Researcher: What is the target?

Modeller: Thiol peroxidase, an enzyme that reduces peroxides. The structures and binding outcomes here are all computed predictions, not measurements.

Researcher: Here is the target's sequence: MSHRTVNFKGNPVPLEGPELKPGDTAPNFRLQQNAADGLGDATLDDFAGKTLLISVVPSLDTSVCAQQTRTFNQKAAQLPDNVAVLTVSMDLPFAQARFCGTEHIDRIKVLSDHRTADFGRAYGLLIAEGPLQRILARAVFVVGPDRKIKYVEYVPEITQEPNYDAALAAVA

And the starting design, a 74-residue minibinder: DEFDDPAEAHRAFSLWLLEGDEEAFRRFLAMLNRYFGRRFTAEEIAGMTGEELWDLLYDLAELVEARRRRRRRQ

Computed backbone of the complex, before any changes:
């Protein structure tokens, strides 16, 4: 099989896009965010000069995704000012805003790929077929200020949590 | 009312799709039937592709939000 897959409850599902590796240039993105004055965009250039920790989850309101987001939100308080922590999902911005309010997510930016799925394709995370089509697989990326990927984990079974310690060590 | 919140429609969808939560499915189906003015069956929903399901969720959320706005003006 030449096509990329990820497991969901032990069953392979196909992915769109390339497998990114350490040393690759991080693809650009334009993601939707909730802002004080409504909805806006966040792009890779908005974080120029920063190290990025990018946490990708299938959907915030589910148990493992919520835990991943809470964990990185908590850890963000201990990271230097030059680190930005992002969470990306296919969730609609309304759902993201409610999740952040209910879970007190206030140290990280929560961004949506729902409009175009271009992030999912460029980062090799978009589920291509079946009932999970248009959901993002679970992953964590660390991108340096030079826009090079320092760390990537494509989580092989998307119902499992990522390696938090490895991702955080790569930020240092 | 929870059935008047587009974020609840999304949450029910996600819990059903990713965790197999049967109560969440019942809530999602009830919201569909309330806002679309017809009966969706469980078999019909189970037969949809992911793209069809996402389009359905997006349309549902818009309908719920439109009704919330109308009620707040009254």
């Amino acid at each position: 099989m030449s096509h990329r897959t990820v497991n969901f409850k032990g069953n392979p599902v196909p992915l769109e896009g390339p497998e990114l590796k350490p040393g690759d240039t991080a693809p650009n993105f334009r993601l939707q965010q909730n802002a004080a004055d409504g909805l806006g965009d966040a792009t890779l250039d908005d974080f120029a000069g920063k190290t990025l920790l990018i946490s990708v989850v299938p959907s915030l309101d589910t148990s493992v995704c919520a835990q991943q987001t809470r964990t990185f939100n908590q850890k963000a308080a201990q990271l230097p000012d030059n680190v930005a922590v992002l969470t990306v999902s296919m969730d609609l911005p309304f759902a993201q805003a409610r999740f952040c309010g209910t879970e007190h997510i206030d140290r990280i930016k929560v961004l949506s790929d729902h409009r175009t799925a271009d992030f999912g394709r460029a980062y090799g995370l978009l589920i291509a077929e079946g009932p999970l089509q248009r959901i993002l697989a679970r992953a964590v990326f660390v991108v340096g200020p030079d826009r090079k990927i320092k760390y990537v984990e494509y989580v092989p079974e998307i119902t499992q949590e990522p390696n938090y310690d490895a991702a955080l060590a790569a930020v240092a | 009312d929870e059935f008047d919140d587009p974020a609840e429609a999304h949450r029910a969808f996600s819990l059903w799709l990713l965790e197999g939560d049967e109560e969440a499915f019942r809530r999602f189906l009830a919201m569909l039937n309330r806002y679309f003015g017809r009966r969706f069956t469980a078999e019909e929903i189970a037969g949809m592709t992911g793209e069809e399901l996402w389009d359905l969720l997006y349309d549902l959320a818009e309908l719920v939000e439109a009704r919330r706005r109308r009620r707040r003006r009254q």

Where does it sit?

Modeller: On a site made mostly of loops. Binder helix 1 lies along target residues P58 to S63 and D91 to R98, while helix 4 meets the target's M90, L92 and the loop from G130 to I135. Each variant mutates the incumbent, the best binder design so far.

Researcher: Is binding to the target diminished in the L53F variant?

Modeller: Yes, predicted binding is greatly diminished. L53, in helix 4, only grazes the target's P131. With phenylalanine there is no reliable bound arrangement to inspect, though the larger, rigid ring may simply not fit.

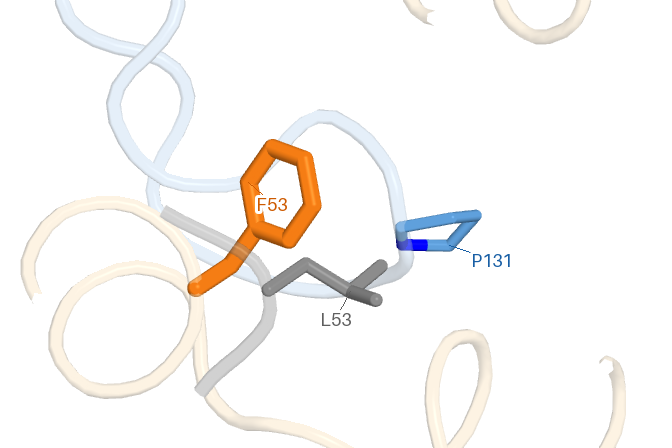
L53F beside target P131, with the old side chain gray, the new one orange and target residues blue. Dashes in these pictures mark polar contacts in a single prediction; the discussion ignores those that don't recur across predictions.

Researcher: Does D5Y+A7N outperform the incumbent at binding?

Modeller: No, it is predicted to underperform badly. The binder's D5, in a loop, forms a salt bridge with target R98, and A7 in helix 1 rests against that arginine. The variant cannot be placed with confidence. Losing the charge or enlarging the alanine could each be responsible.

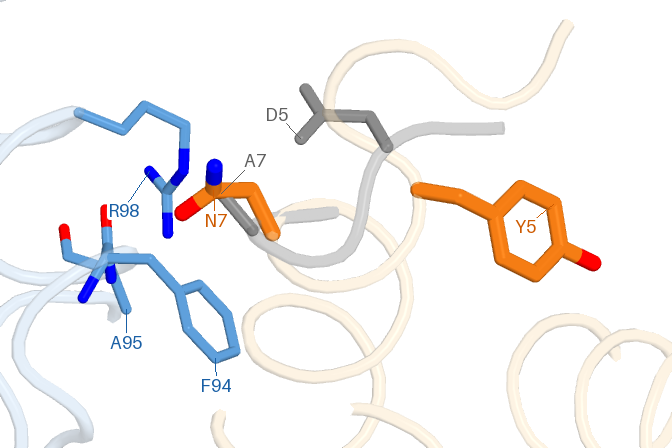
D5Y+A7N with target F94, A95 and R98.

Researcher: Any binding penalty from L18F?

Modeller: Yes, a large predicted penalty. L18 in helix 1 nestles among the target's P58, S59, T62 and I135. Phenylalanine leaves no convincing pose, which suggests that this hollow suits an aliphatic side chain better than a broad ring.

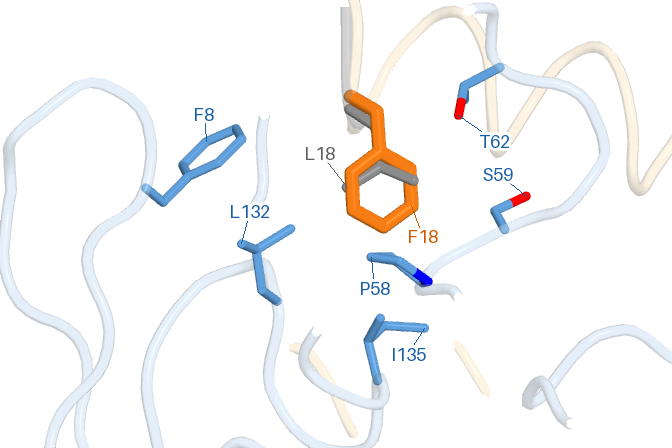
L18F among target F8, P58, S59, T62, L132 and I135.

Researcher: Does T49N diminish binding?

Modeller: No, predicted binding is enhanced, and this becomes the incumbent. The binder's T49, in the loop before helix 4, brushes target G130 and Q133; asparagine also brushes P131. Nearby, binder L53 now packs against P131 and binder D55 forms a salt bridge with target R134. Asparagine often caps the start of a helix, so it may help by positioning helix 4.

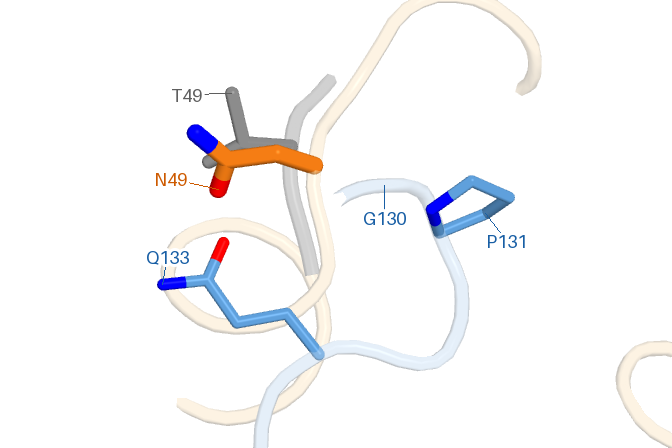
T49N near target G130, P131 and Q133.

Researcher: Does M48Q+N49A outperform that new incumbent?

Modeller: No, it underperforms in the prediction. Both binder loop positions lose their light touch on target P131. In helix 4, L53 also leaves P131, while W54 and D55 lose their hold on target R134. That fits a loop that positions the helix, although either mutation could be the cause.

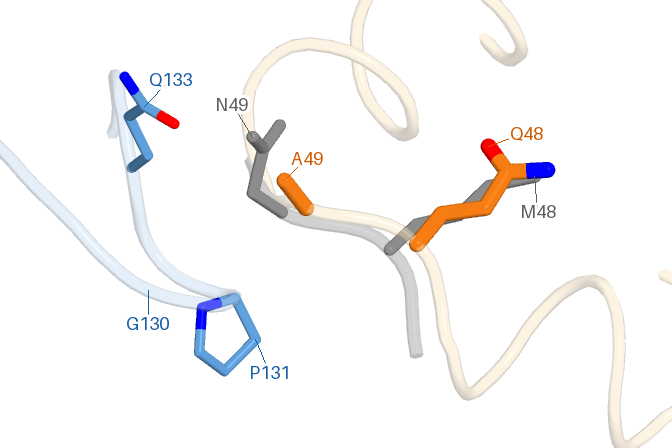
M48Q+N49A near target G130, P131 and Q133.

Researcher: Is there a binding penalty from R11E+G50P?

Modeller: Yes, a heavy one is predicted. R11 in helix 1 pairs with the target's D61, though it also lies near the like charge of target R98. G50 in helix 4 makes a backbone hydrogen bond with target G130. The variant has no dependable pose. Glutamate could repel D61, and proline, lacking an amide hydrogen, could disrupt the backbone bond; their effects cannot be separated.

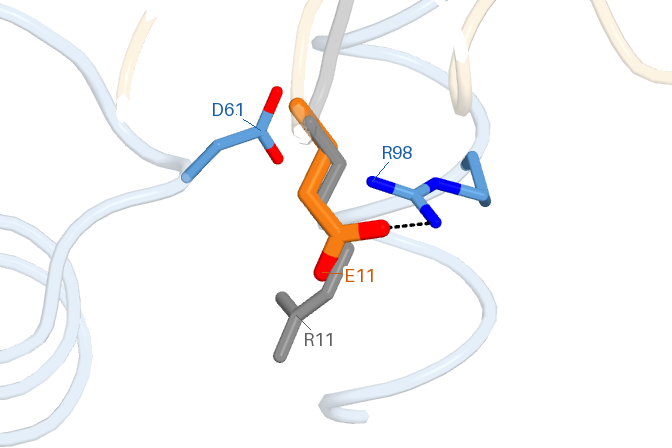
R11E with target D61 and R98.

Researcher: Is binding diminished with N49D?

Modeller: Yes, the modelled binding is weaker. Aspartate brushes the same target residues as asparagine, G130, P131 and Q133, so the contacts don't explain it. The shapes are similar, making the added negative charge a plausible cause.

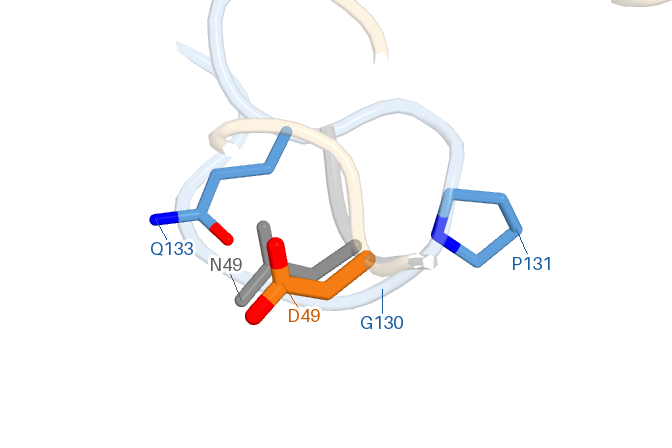
N49D near target G130, P131 and Q133.

Researcher: Does L53Y outperform the incumbent?

Modeller: No, it is expected to bind far less well. The incumbent's L53 packs against target P131, and tyrosine, like phenylalanine, yields no trustworthy complex. Adding a hydroxyl offers no rescue, so ring bulk is the likely shared problem.

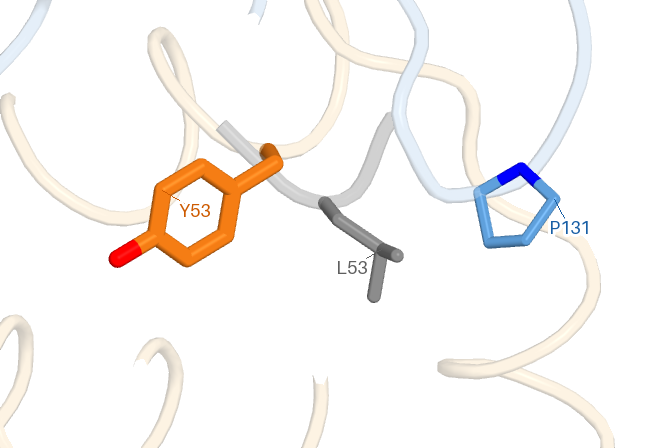
L53Y beside target P131.

Researcher: Any penalty to binding from L15Y?

Modeller: Yes, a predicted penalty. L15 in helix 1 lies against target T62. Tyrosine keeps that contact and reaches target D61, while binder H10 gains hydrogen bonds to target D61 and D91, and binder S14 meets D61. However, binder L18 loses the contact it has with target F8 in the incumbent. The helix may shift, trading nonpolar packing for less useful polar contacts.

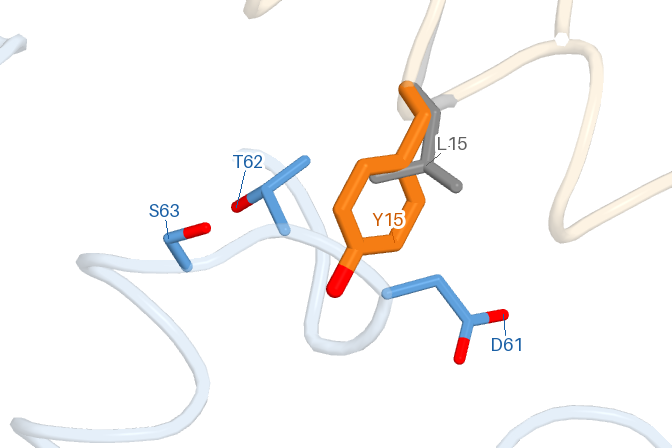
L15Y with target D61, T62 and S63.

Researcher: Is binding diminished in the L17V variant?

Modeller: Yes, sharply, according to the prediction. L17 in helix 1 spans the target's P131, L132 and I135, whereas the shorter valine reaches only L132. Binder H10 gains a hydrogen bond to target D91, but binder L18, W54 and D55 lose contact with target F8, I135 and R134, respectively. Leucine's reach seems to support the whole hydrophobic patch.

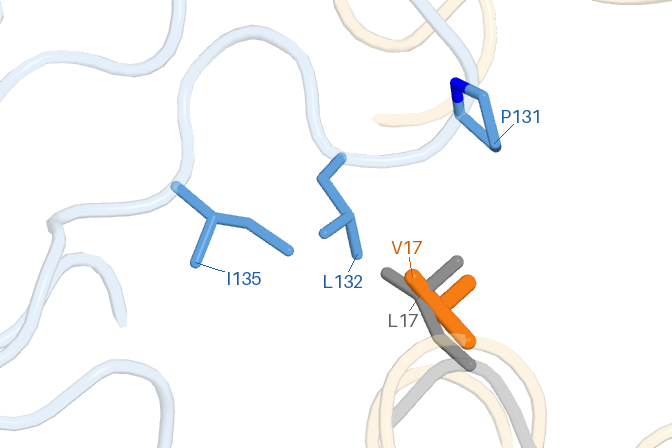
L17V with target P131, L132 and I135.

Researcher: Does A7D outperform the incumbent at binding?

Modeller: No, it is computed to fall far short. The binder's A7 sits against target F94 and R98. Aspartate keeps those contacts and adds a salt bridge to R98, while binder H10 bonds to target D61 and binder L18 loses target F8. Burying a carboxylate beside an aromatic ring may cost more than the bridge returns, especially with binder D5 and E8 already engaging that arginine.

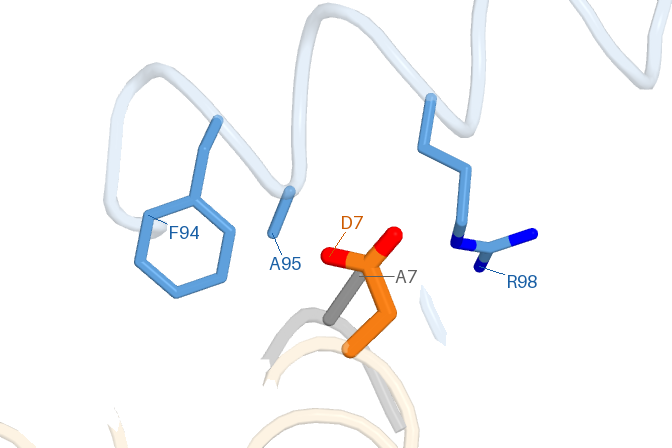
A7D with target F94, A95 and R98.

Researcher: Does G50E+Y58L carry a binding penalty?

Modeller: Yes, a severe predicted penalty. In helix 4, G50 bonds backbone to backbone with target G130, and Y58 rests on target L92. No credible pose emerges for the variant. A side chain at position 50 may obstruct that close approach, but both variants replacing this glycine carry another mutation, so the blame is uncertain.

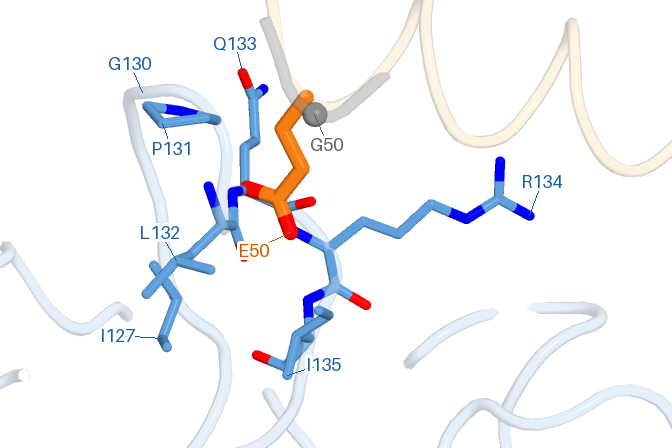
G50E, laid onto the earlier design's pose, with target I127 and G130 to I135.

Researcher: Is binding diminished by H10N+E62M?

Modeller: No, predicted binding is greatly enhanced, making this the incumbent. In helix 1, H10 packs against target D91, L92 and A95 and hydrogen-bonds to the L92 backbone. Asparagine gives up the L92 packing but keeps that bond and adds one to D91. In helix 4, E62 has no lasting target contact, whereas methionine lies against target F94, a good match for its flexible, nonpolar chain.

Binder E65 also reaches F94 and binder A7 meets A95, although binder D55 and Y58 let go of target R134 and L92. Either mutation, or both, could supply the gain.

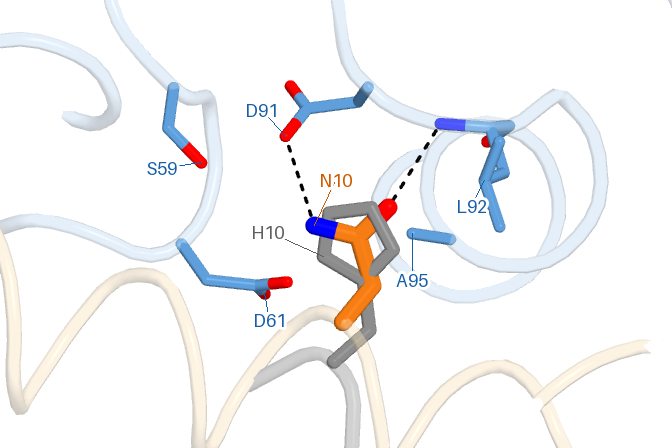
H10N with target S59, D61, D91, L92 and A95.

Researcher: Does N10S outperform this incumbent?

Modeller: No, it underperforms by a wide predicted margin. Serine only skims target D61, D91, L92 and A95, losing asparagine's hydrogen bonds, and binder A7 slips off A95. Serine is probably too short. So position 10 matters, though this doesn't tell us how much asparagine gains over histidine.

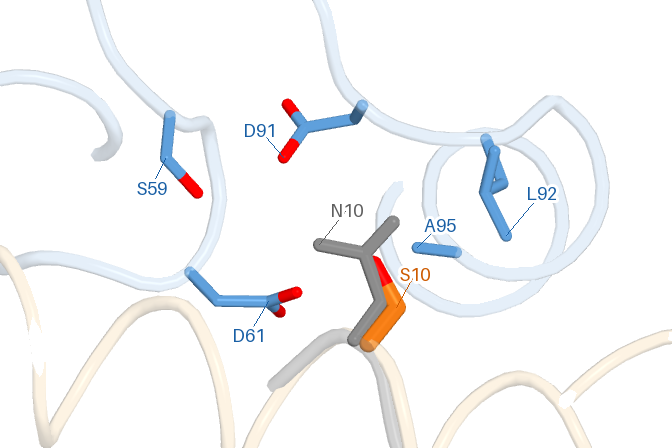
N10S with target S59, D61, D91, L92 and A95.

Researcher: Any binding penalty from L15Q+E19D?

Modeller: Yes, the prediction shows a penalty. In helix 1, glutamine swaps L15's packing on target T62 for a hydrogen bond to the target's D61 backbone. Aspartate still touches T62 but lacks E19's hydrogen bonds to target S63, presumably being too short. New bonds from binder A7 to target R98, and from binder N10 and R11 to D61, don't compensate. Neither mutation can be singled out.

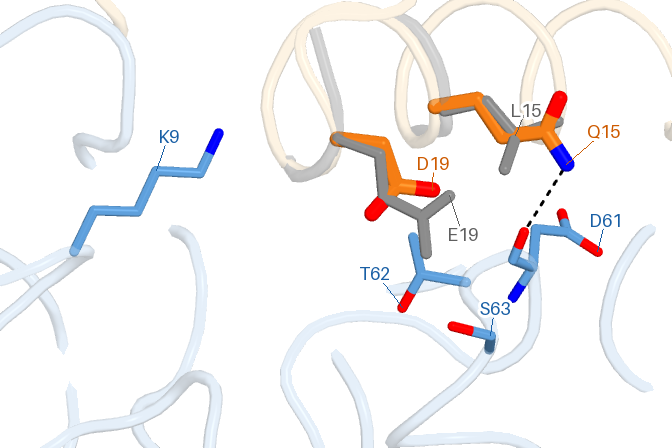
L15Q+E19D with target K9, D61, T62 and S63.

Researcher: Is binding diminished in the L18I+E51A variant?

Modeller: No, predicted binding is about the same, so the incumbent stays. At binder position 18, isoleucine keeps target P58, T62 and I135, loses F8 and gains a backbone hydrogen bond with target K9. In helix 4, alanine gives up E51's packing on target Q133 and salt bridge with target R134. That bridge may be dispensable, or the two mutations may offset each other.

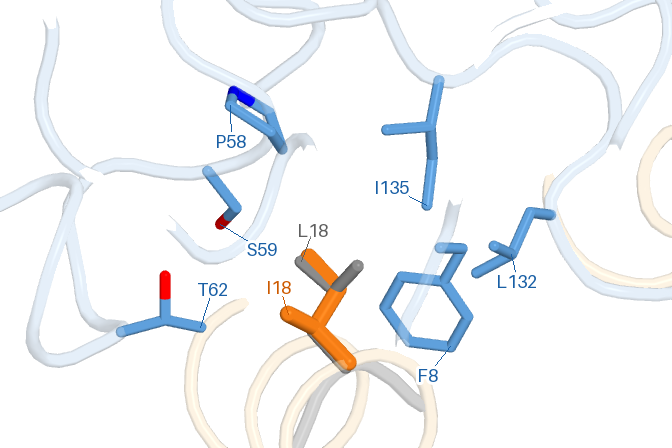
L18I among target F8, P58, S59, T62, L132 and I135.

Researcher: Which design is best overall?

Modeller: The one carrying H10N+T49N+E62M, predicted to bind far better than the starting design, with a confidently modelled interface. Its sequence is: DEFDDPAEANRAFSLWLLEGDEEAFRRFLAMLNRYFGRRFTAEEIAGMNGEELWDLLYDLAMLVEARRRRRRRQ

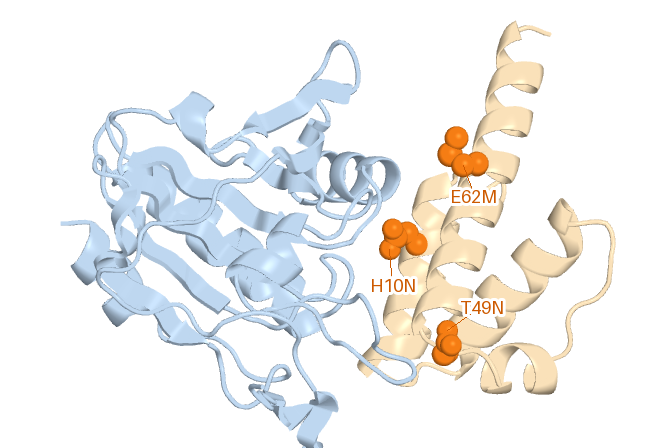
The final complex, with the target pale blue, the binder pale orange and side chains that differ from the start as orange spheres.

Researcher: What does this target want from a binder?

Modeller: The predictions favor a closely fitted hydrophobic center. Binder L17 covers target P131, L132 and I135; L18, or possibly isoleucine, sits between target P58, T62 and I135; and L15 rests on T62. Binder W54 lies on target M90, R134 and I135, though no variant changes it.

Around that center, they favor binder N10 bonding to target D91 and the L92 backbone, small A7 and nonpolar M62 against target F94, and neutral N49 ahead of helix 4. Binder G50 against target G130, E19 at target S63, R11 at target D61 and D5 at target R98 look worth keeping, although the evidence for these, as for M62, comes from paired mutations.

They disfavor aromatic rings at binder positions 15, 18 and 53, shortening to valine at 17 or serine at 10, and aspartate at 7 or 49. An added salt bridge or hydrogen bond does not ensure better predicted binding, particularly when nonpolar packing is lost along the way.